Tuning a minibinder against a bacterial helix-turn-helix protein

The target is a bacterial protein containing a cro/C1-type helix-turn-helix domain, and the sequence shown may be only part of it.

Target sequence: MAIRPSEKLHDVGEFIRQQRENAQQSIRDLARSAGVSNPYLSQIERGIRRPSADILQQIARALEISAETLYVRAGILDGTPPETSSVPEAINNDERLTPEQKQSLLSVYRSFVGSQETTAPVADPQ

Starting binder, 63 residues: SPNYTPAEREANKREYIGEYKAARDGGLTPDEAAYILEDAVKFGEITPEDAVEAILAYLRSLQ

Predicted starting complex, target first:
Amino acid sequence: MAIRPSEKLHDVGEFIRQQRENAQQSIRDLARSAGVSNPYLSQIERGIRRPSADILQQIARALEISAETLYVRAGILDGTPPETSSVPEAINNDERLTPEQKQSLLSVYRSFVGSQETTAPVADPQ
Amino acid sequence: SPNYTPAEREANKREYIGEYKAARDGGLTPDEAAYILEDAVKFGEITPEDAVEAILAYLRSLQ
């Protein structure tokens, strides 16, 4: 079934929202990181405004995901989106894993990568 | 959830009052502009009461 252009815009917007929320970022946080206004990002996420390739690249960089994934979802490139652009994404998307197994793998991965790249103070957990 | 000082909470509230007005003045529908406030509440930047106040401030500015 062919996907209509308006459905492509809604798809990329929903994907951006999901990735942003997974990273625990507000619209304000992502908009600041990507260098866009809150209303502009809001309209992109709602599928109302078509983002340019440059804006998608800025959003992808701010979210630390593949720009190619956003280009394909937005209909700029033909193809299947890459399955993953990161190890945490691959773990979260693996339907063979229980939620507990995903959490264990993520914890180990973060421990190894975080111990090599830790630069910010750790906030008190609540 | 970031911890905000009282001054930061007040600044967030003022910021979102301005953001809602700017969105509506720029042509976003009430639903589209409210999406920004709902997200801000979800991430703890403002309270639900602050979001209502932003909408009321905009409506009052039309009179």
């Amino acid at each position: 079934m062919a996907i209509r252009p308006s459905e492509k815009l809604h798809d990329v917007g929903e994907f951006i929202r999901q990735q942003r929320e997974n990273a625990q970022q507000s619209i304000r946080d992502l908009a600041r990181s990507a260098g866009v206004s809150n209303p502009y990002l809001s309209q992109i996420e709602r599928g109302i405004r078509r983002p340019s390739a440059d804006i998608l690249q800025q959003i992808a960089r701010a979210l630390e995901i593949s720009a190619e994934t956003l280009y394909v979802r937005a209909g700029i490139l033909d193809g299947t989106p890459p399955e993953t652009s990161s190890v945490p994404e691959a773990i979260n998307n693996d339907e063979r894993l229980t939620p507990e197994q995903k959490q264990s793998l993520l914890s180990v991965y973060r421990s190894f990568v975080g111990s090599q790249e830790t630069t910010a103070p750790v906030a008190d957990p609540q | 959830s970031p911890n905000y000082t009282p001054a930061e909470r007040e600044a967030n509230k003022r910021e979102y009052i301005g953001e809602y007005k700017a969105a509506r003045d720029g042509g976003l529908t009430p639903d589209e502009a409210a999406y920004i406030l709902e997200d801000a509440v979800k991430f703890g930047e403002i309270t639900p009461e602050d979001a209502v106040e932003a909408i009321l401030a905009y409506l009052r500015s039309l009179q």

The site runs from target Arg17 to Arg49, across helices and loops, and mixes charged and polar residues with the nonpolar Ile27, Pro39 and Ile48. The binder faces it with its first two helices and their neighbouring loops. All structures and outcomes here are computed predictions, with no laboratory measurement behind them. Each step is compared with the baseline, the best design so far, which is initially the starting binder.

1. Problem: How would you characterise the impact of p.Ile36Leu on the bound state? Solution: It is predicted to be essentially unaltered. In binder helix 2, Ile36 rests against target Pro39 and Ser42, whereas leucine meets target Ile27 and Asn38. Binder Lys42 also loses its proximity to the like-charged target Arg17. One set of contacts seems to be traded for another of similar worth, and the baseline keeps isoleucine.

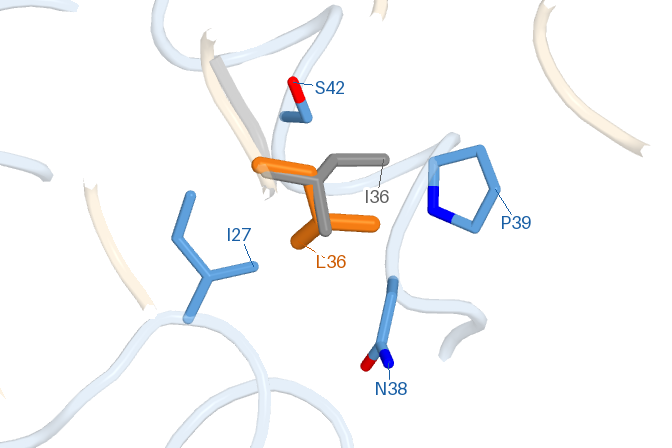
The p.Ile36Leu substitution, with the old side chain in gray, the new one in orange, and target Ile27, Asn38, Pro39 and Ser42 in blue. Throughout, dashed lines are the polar contacts of just the one model drawn; the description keeps to bonds found in a majority of the models.

2. Problem: What's the effect of p.Ala23Phe on binding? Solution: Negative, the prediction says. Ala23, in binder helix 1, sits against target Pro39, but the phenylalanine variant cannot be placed reliably on the target. A rigid aromatic ring may be an awkward fit here. Alanine stays.

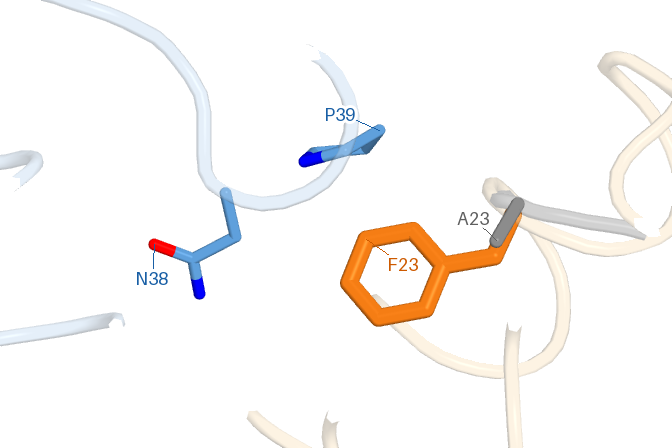
The p.Ala23Phe substitution beside target Asn38 and Pro39.

3. Problem: Does p.Asp39Leu make the binder bind better? Solution: No, it is predicted to bind far worse. Asp39, in binder helix 2, forms a salt bridge with target Arg20 and lies against target Ile27, hydrogen bonding to its backbone. Leucine's side chain can supply neither polar interaction, which may be why no dependable bound arrangement emerges. The baseline is unchanged.

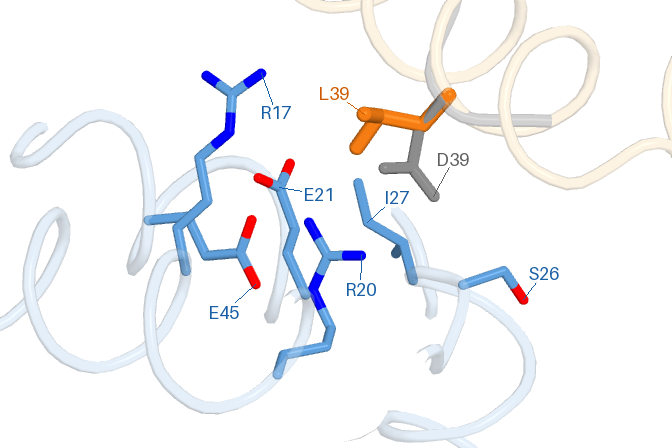
The p.Asp39Leu variant laid onto the baseline's pose, near target Arg20, Glu21 and Ile27.

4. Problem: What does p.Tyr35Gln do to the bound state? Solution: The modelled bound state is destabilised. Tyr35, in binder helix 2, spreads across target Ile27, Ser42, Glu45 and Arg46 and hydrogen bonds to that glutamate. With glutamine, the binder's placement is uncertain. An amide can hydrogen bond, but probably cannot replace the ring's reach and flat surface. Tyrosine is retained.

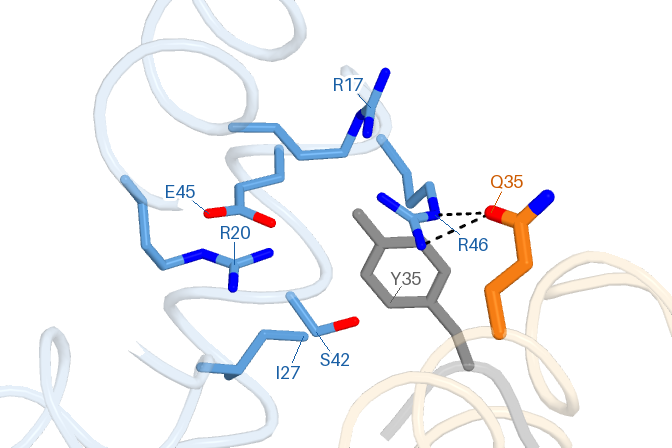
The p.Tyr35Gln substitution among target Ile27, Ser42, Glu45 and Arg46.

5. Problem: What's the joint effect of p.Glu19Asp and p.Gly26Glu on binding? Solution: Positive, as computed. Both lie in binder helix 1. Glu19 leans on target Asn38, while the shorter aspartate hydrogen bonds to it and touches target Pro39. Binder Gly26 has no lasting contact, while glutamate reaches target Gln43 with a hydrogen bond and target Arg49 with a salt bridge. Either substitution could account for the gain, and both enter the baseline.

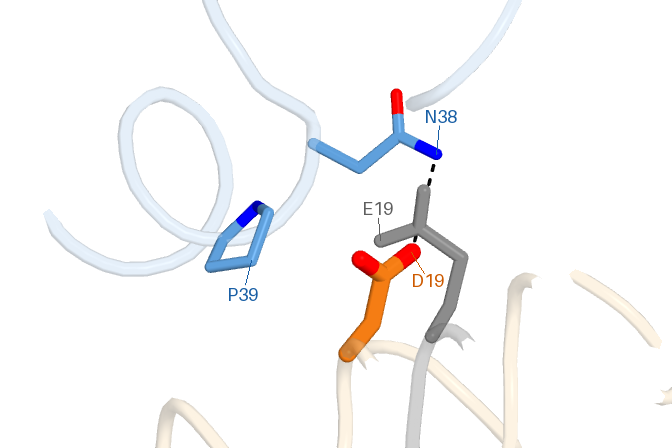
The p.Glu19Asp substitution beside target Asn38 and Pro39.

6. Problem: Does p.Phe43Leu improve binding? Solution: No, predicted binding is far worse. Phe43, in binder helix 2, lies along the target loop of Gln24, Gln25 and Ser26, and the leucine variant finds no convincing placement. Keeping the position hydrophobic is apparently insufficient, perhaps because a broad ring covers this loop better than a branched chain. Phenylalanine remains.

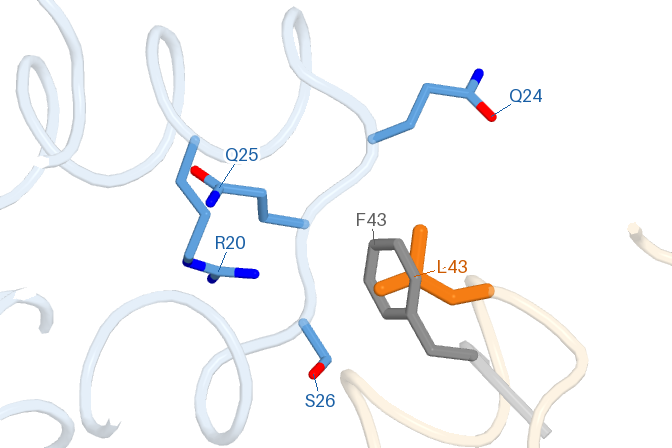
The p.Phe43Leu substitution with target Arg20, Gln24, Gln25 and Ser26.

7. Problem: How does p.Tyr16Thr affect the bound state? Solution: It is predicted to be stabilised. In binder helix 1, Tyr16 only grazes target Arg28 and Asn38, whereas threonine hydrogen bonds to that arginine. Binder Tyr4 and Asn12 lose their own hydrogen bonds to it, and binder Asp19 loses its bond to target Asn38. A compact hydroxyl-bearing residue may suit the arginine better, though the contacts alone do not explain the net gain. Thr16 joins the baseline.

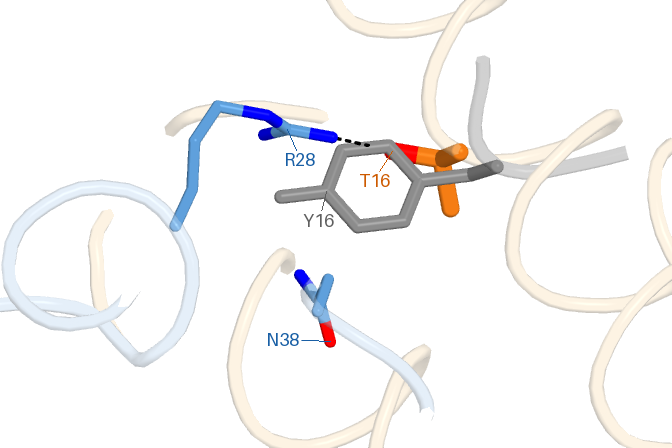
The p.Tyr16Thr substitution near target Arg28 and Asn38.

8. Problem: Which word describes the effect of p.Asn12Gln with p.Glu45Gln on binding? Solution: Negative, by prediction. Position 12, in binder helix 1, just brushes target Arg28 either way. Binder Glu45, in the loop after helix 2, forms a salt bridge with that arginine, which glutamine replaces with a hydrogen bond while keeping the bond to target Ser26. The lost attraction may outweigh the relief from repulsion by target Asp29, but the substitutions are not tested separately. Neither is kept.

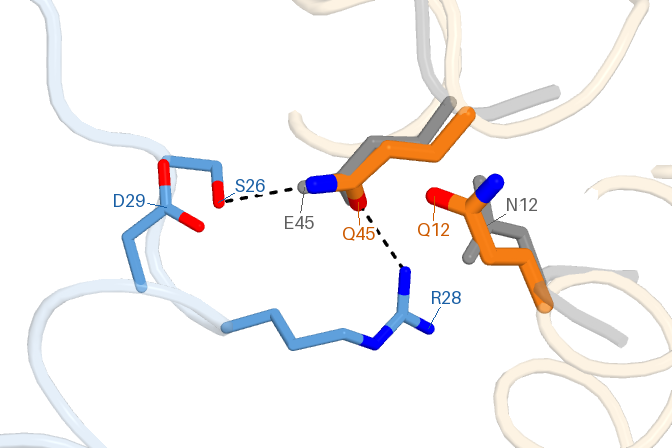
The p.Glu45Gln and p.Asn12Gln substitutions with target Ser26, Arg28 and Asp29.

9. Problem: Does p.Ile36Val make the binder bind better? Solution: No, it is expected to bind worse. Binder Ile36 touches target Pro39 and Ser42, while valine meets only target Asn38. Although binder Asp19 regains its hydrogen bond to that asparagine, the smaller side chain probably leaves space unfilled. The baseline holds.

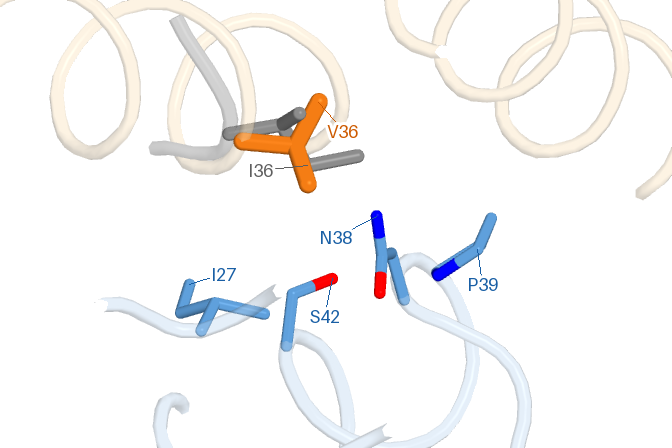
The p.Ile36Val substitution among target Ile27, Asn38, Pro39 and Ser42.

10. Problem: On the present baseline, how would you characterise the impact of p.Ile36Leu? Solution: The computed bound state is stabilised. Leucine keeps isoleucine's contacts with target Pro39 and Ser42 and adds target Asn38. Binder Asp19 hydrogen bonds to that asparagine again, and binder Asn12 settles against target Arg28. The same substitution is neutral in step 1, so its value may depend on the intervening changes in helix 1. Leu36 is carried forward.

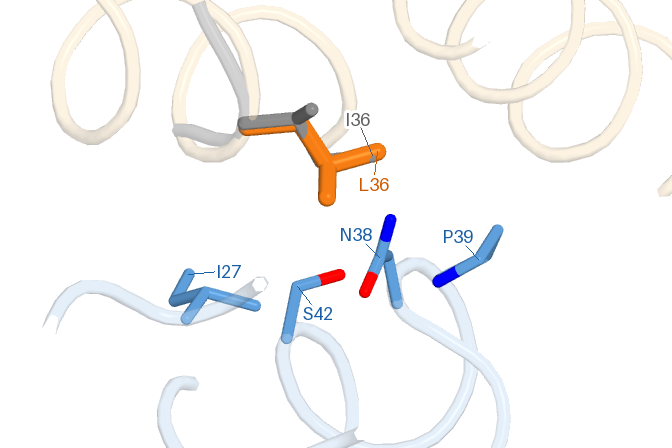
The p.Ile36Leu substitution among target Ile27, Asn38, Pro39 and Ser42.

11. Problem: What's the effect of p.Ala23Leu on binding? Solution: Positive, as modelled. In this baseline, binder Ala23 has no consistent partner. Leucine reaches target Pro39 and Gln43, although binder Leu36 lets go of the proline. Taken with step 2, this suggests room for a flexible aliphatic chain where an aromatic ring fits poorly. Leu23 enters the baseline.

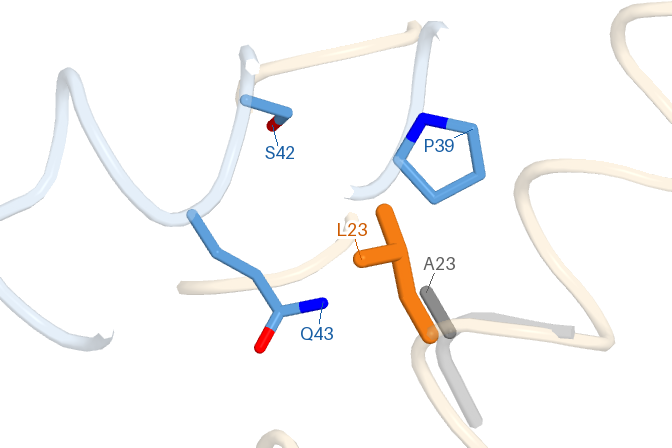
The p.Ala23Leu substitution beside target Pro39, Ser42 and Gln43.

12. Problem: Does p.Ala40Trp strengthen binding? Solution: No, predicted binding weakens. Ala40, in binder helix 2, hardly reaches target Arg28. Tryptophan presses on target Arg28 and Asn38, and binder Leu36 gains contact with target Ile27. However, binder Thr16 and Asn12 lose their hydrogen bonds with the arginine, so the extra bulk may disturb polar contacts worth more than the new packing. Alanine stays.

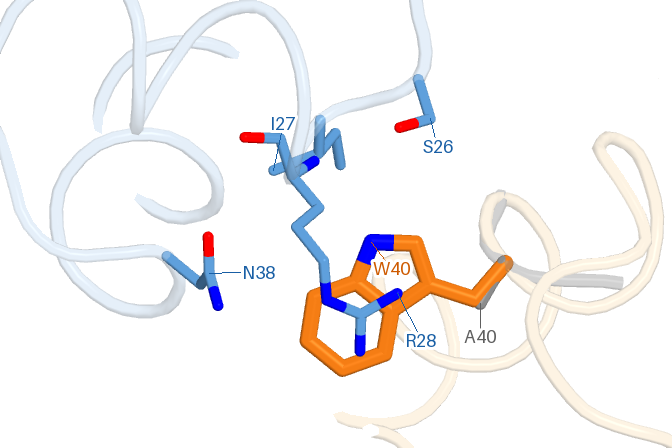
The p.Ala40Trp substitution with target Ser26, Ile27, Arg28 and Asn38.

13. Problem: What does p.Glu32Gln do to the bound state? Solution: It is about the same in the prediction. Either side chain rests on target Ile48 from binder helix 2. They are nearly identical in shape, and a contact with a nonpolar partner presumably needs no charge. The baseline keeps glutamate.

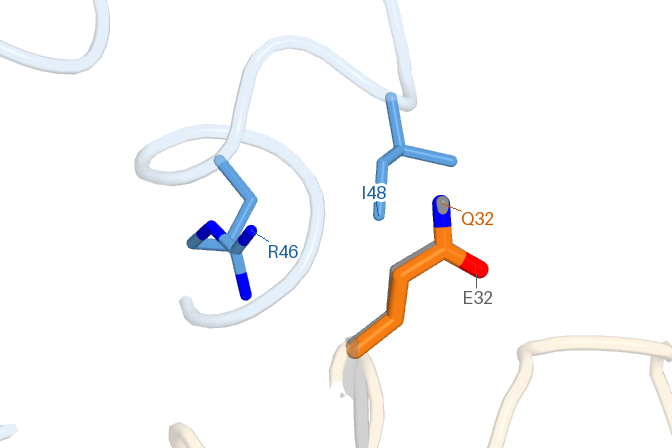
The p.Glu32Gln substitution near target Arg46 and Ile48.

14. Problem: How does p.Thr16Glu affect binding? Solution: Negatively, and the predicted loss is large. Binder Thr16 hydrogen bonds to target Arg28, but glutamate makes no stable contact despite its complementary charge. Binder Leu23 and Glu26 also lose their contacts with target Gln43, and binder Glu15 its bond to target Asn38. New contacts, including a hydrogen bond from binder Tyr35 to target Arg17, suggest that the interface shifts into a poorer fit. Threonine is retained.

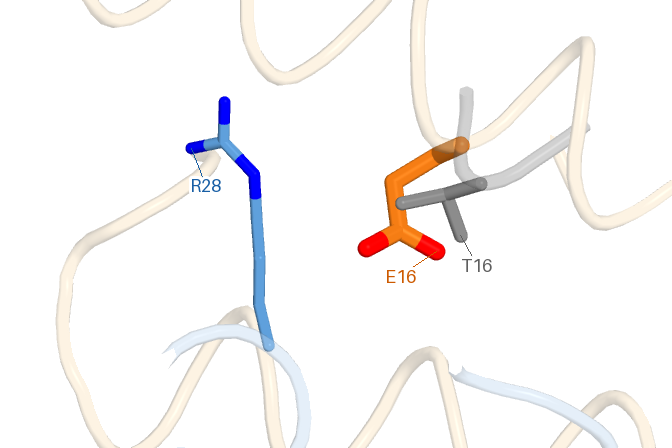
The p.Thr16Glu substitution with target Arg28.

15. Problem: Does p.Pro6Ala make the binder bind better? Solution: No, computed binding stays about the same. Position 6 lies early in binder helix 1, where neither residue engages the target, which probably explains the indifference. Proline remains.

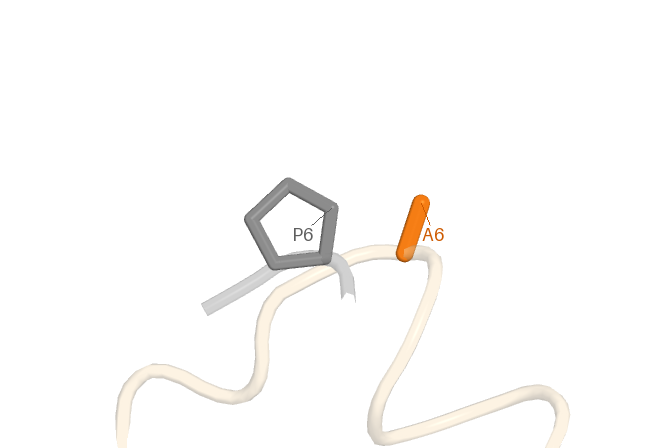
The p.Pro6Ala substitution, with no target residue close enough to draw.

16. Problem: How would you characterise the combined impact of p.Glu15Lys and p.Glu26Asp? Solution: The bound state is predicted to be destabilised. Glu15, in binder helix 1, has a salt bridge with target Arg28 and a hydrogen bond to target Asn38, while lysine merely lies against the arginine. That arginine also loses its hydrogen bond with binder Thr16 and its salt bridge with binder Glu45. At binder position 26, aspartate still pairs with target Arg49 but no longer bonds to target Gln43. Charge reversal and shorter reach could both contribute, and neither substitution is kept.

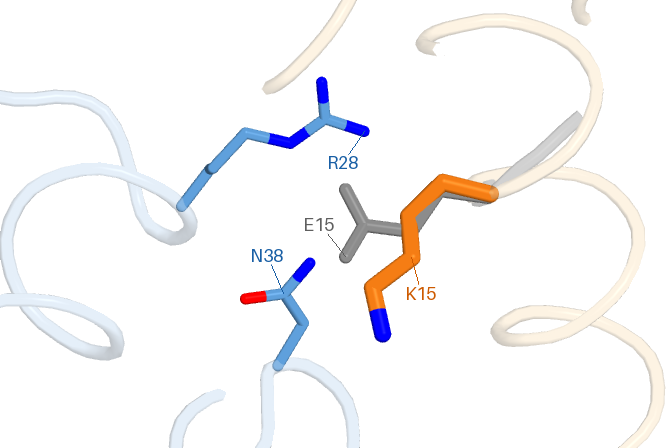
The p.Glu15Lys substitution near target Arg28 and Asn38.

17. Problem: What's the effect of p.Asp39Thr on binding? Solution: Strongly negative, as modelled. Threonine still touches target Ile27 but lacks aspartate's bond to that residue's backbone and its salt bridge with target Arg20. Neither a new hydrogen bond from binder Tyr35 to the arginine nor removing a like charge near target Glu21 compensates. Together with step 3, this points to a need for the carboxylate. Aspartate stays.

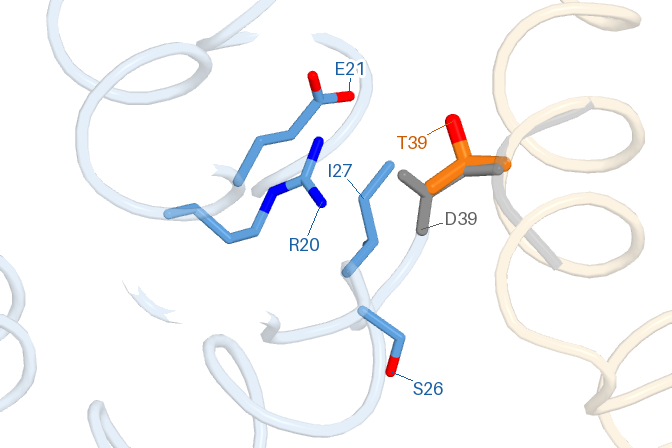
The p.Asp39Thr substitution among target Arg20, Glu21, Ser26 and Ile27.

18. Problem: Does p.Tyr35Trp improve binding? Solution: No, it is expected to bind worse. Tryptophan keeps tyrosine's contacts with target Arg17 and Arg46 but loses those with target Ile27, Ser42 and Glu45, including the hydrogen bond. Since glutamine also falls short, the site seems to favor tyrosine's particular combination of ring and hydroxyl. The baseline is unchanged.

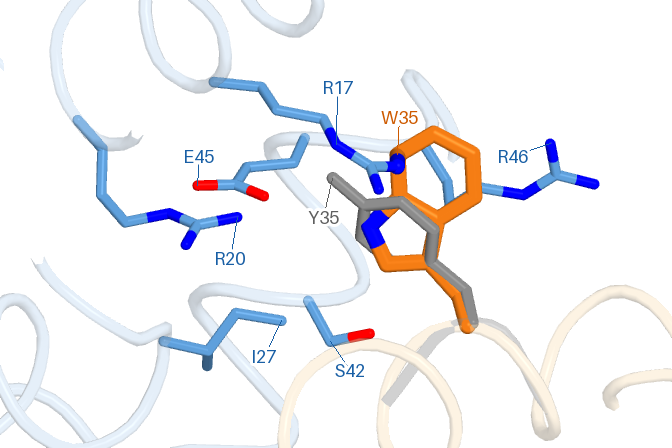
The p.Tyr35Trp substitution among target Arg17, Ile27, Ser42, Glu45 and Arg46.

The best design of the series is the baseline from step 11, carrying p.Tyr16Thr, p.Glu19Asp, p.Ala23Leu, p.Gly26Glu and p.Ile36Leu. Its interface is modelled with confidence, and its predicted binding is far better than that of the start.

Final sequence: SPNYTPAEREANKRETIGDYKALRDEGLTPDEAAYLLEDAVKFGEITPEDAVEAILAYLRSLQ

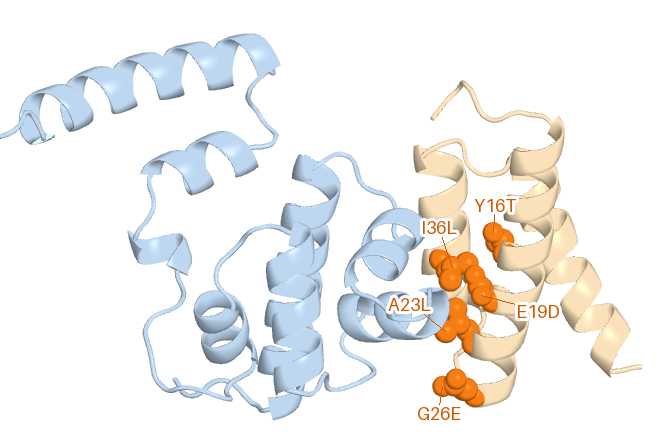
The final complex, with the target in pale blue, the binder in pale orange, and side chains that differ from the start as orange spheres.

The predictions favor a binder anchored by helix 2. Binder Asp39 supplies a carboxylate for target Arg20 and the backbone of target Ile27, and binder Phe43 lays a ring along the target loop from Gln24 to Ser26. The replacements tried at these positions carry large predicted costs. Tyrosine is preferred at binder position 35, where it combines broad packing with a hydrogen bond to target Glu45.

Around target Asn38, Pro39 and Gln43, the predictions favor leucine at binder positions 23 and 36, the latter only after the changes in helix 1. Binder Asp19 and Glu26 are supported as a pair. Target Arg28 appears best served by a small hydroxyl-bearing residue at binder position 16 and acids at binder positions 15 and 45, though the evidence for those acids comes from paired substitutions.

On the binder, the predictions argue against phenylalanine at 23, tryptophan at 40, valine at 36 and glutamate at 16. Added bulk or a complementary charge seems to help only where the side chain also fits its surroundings.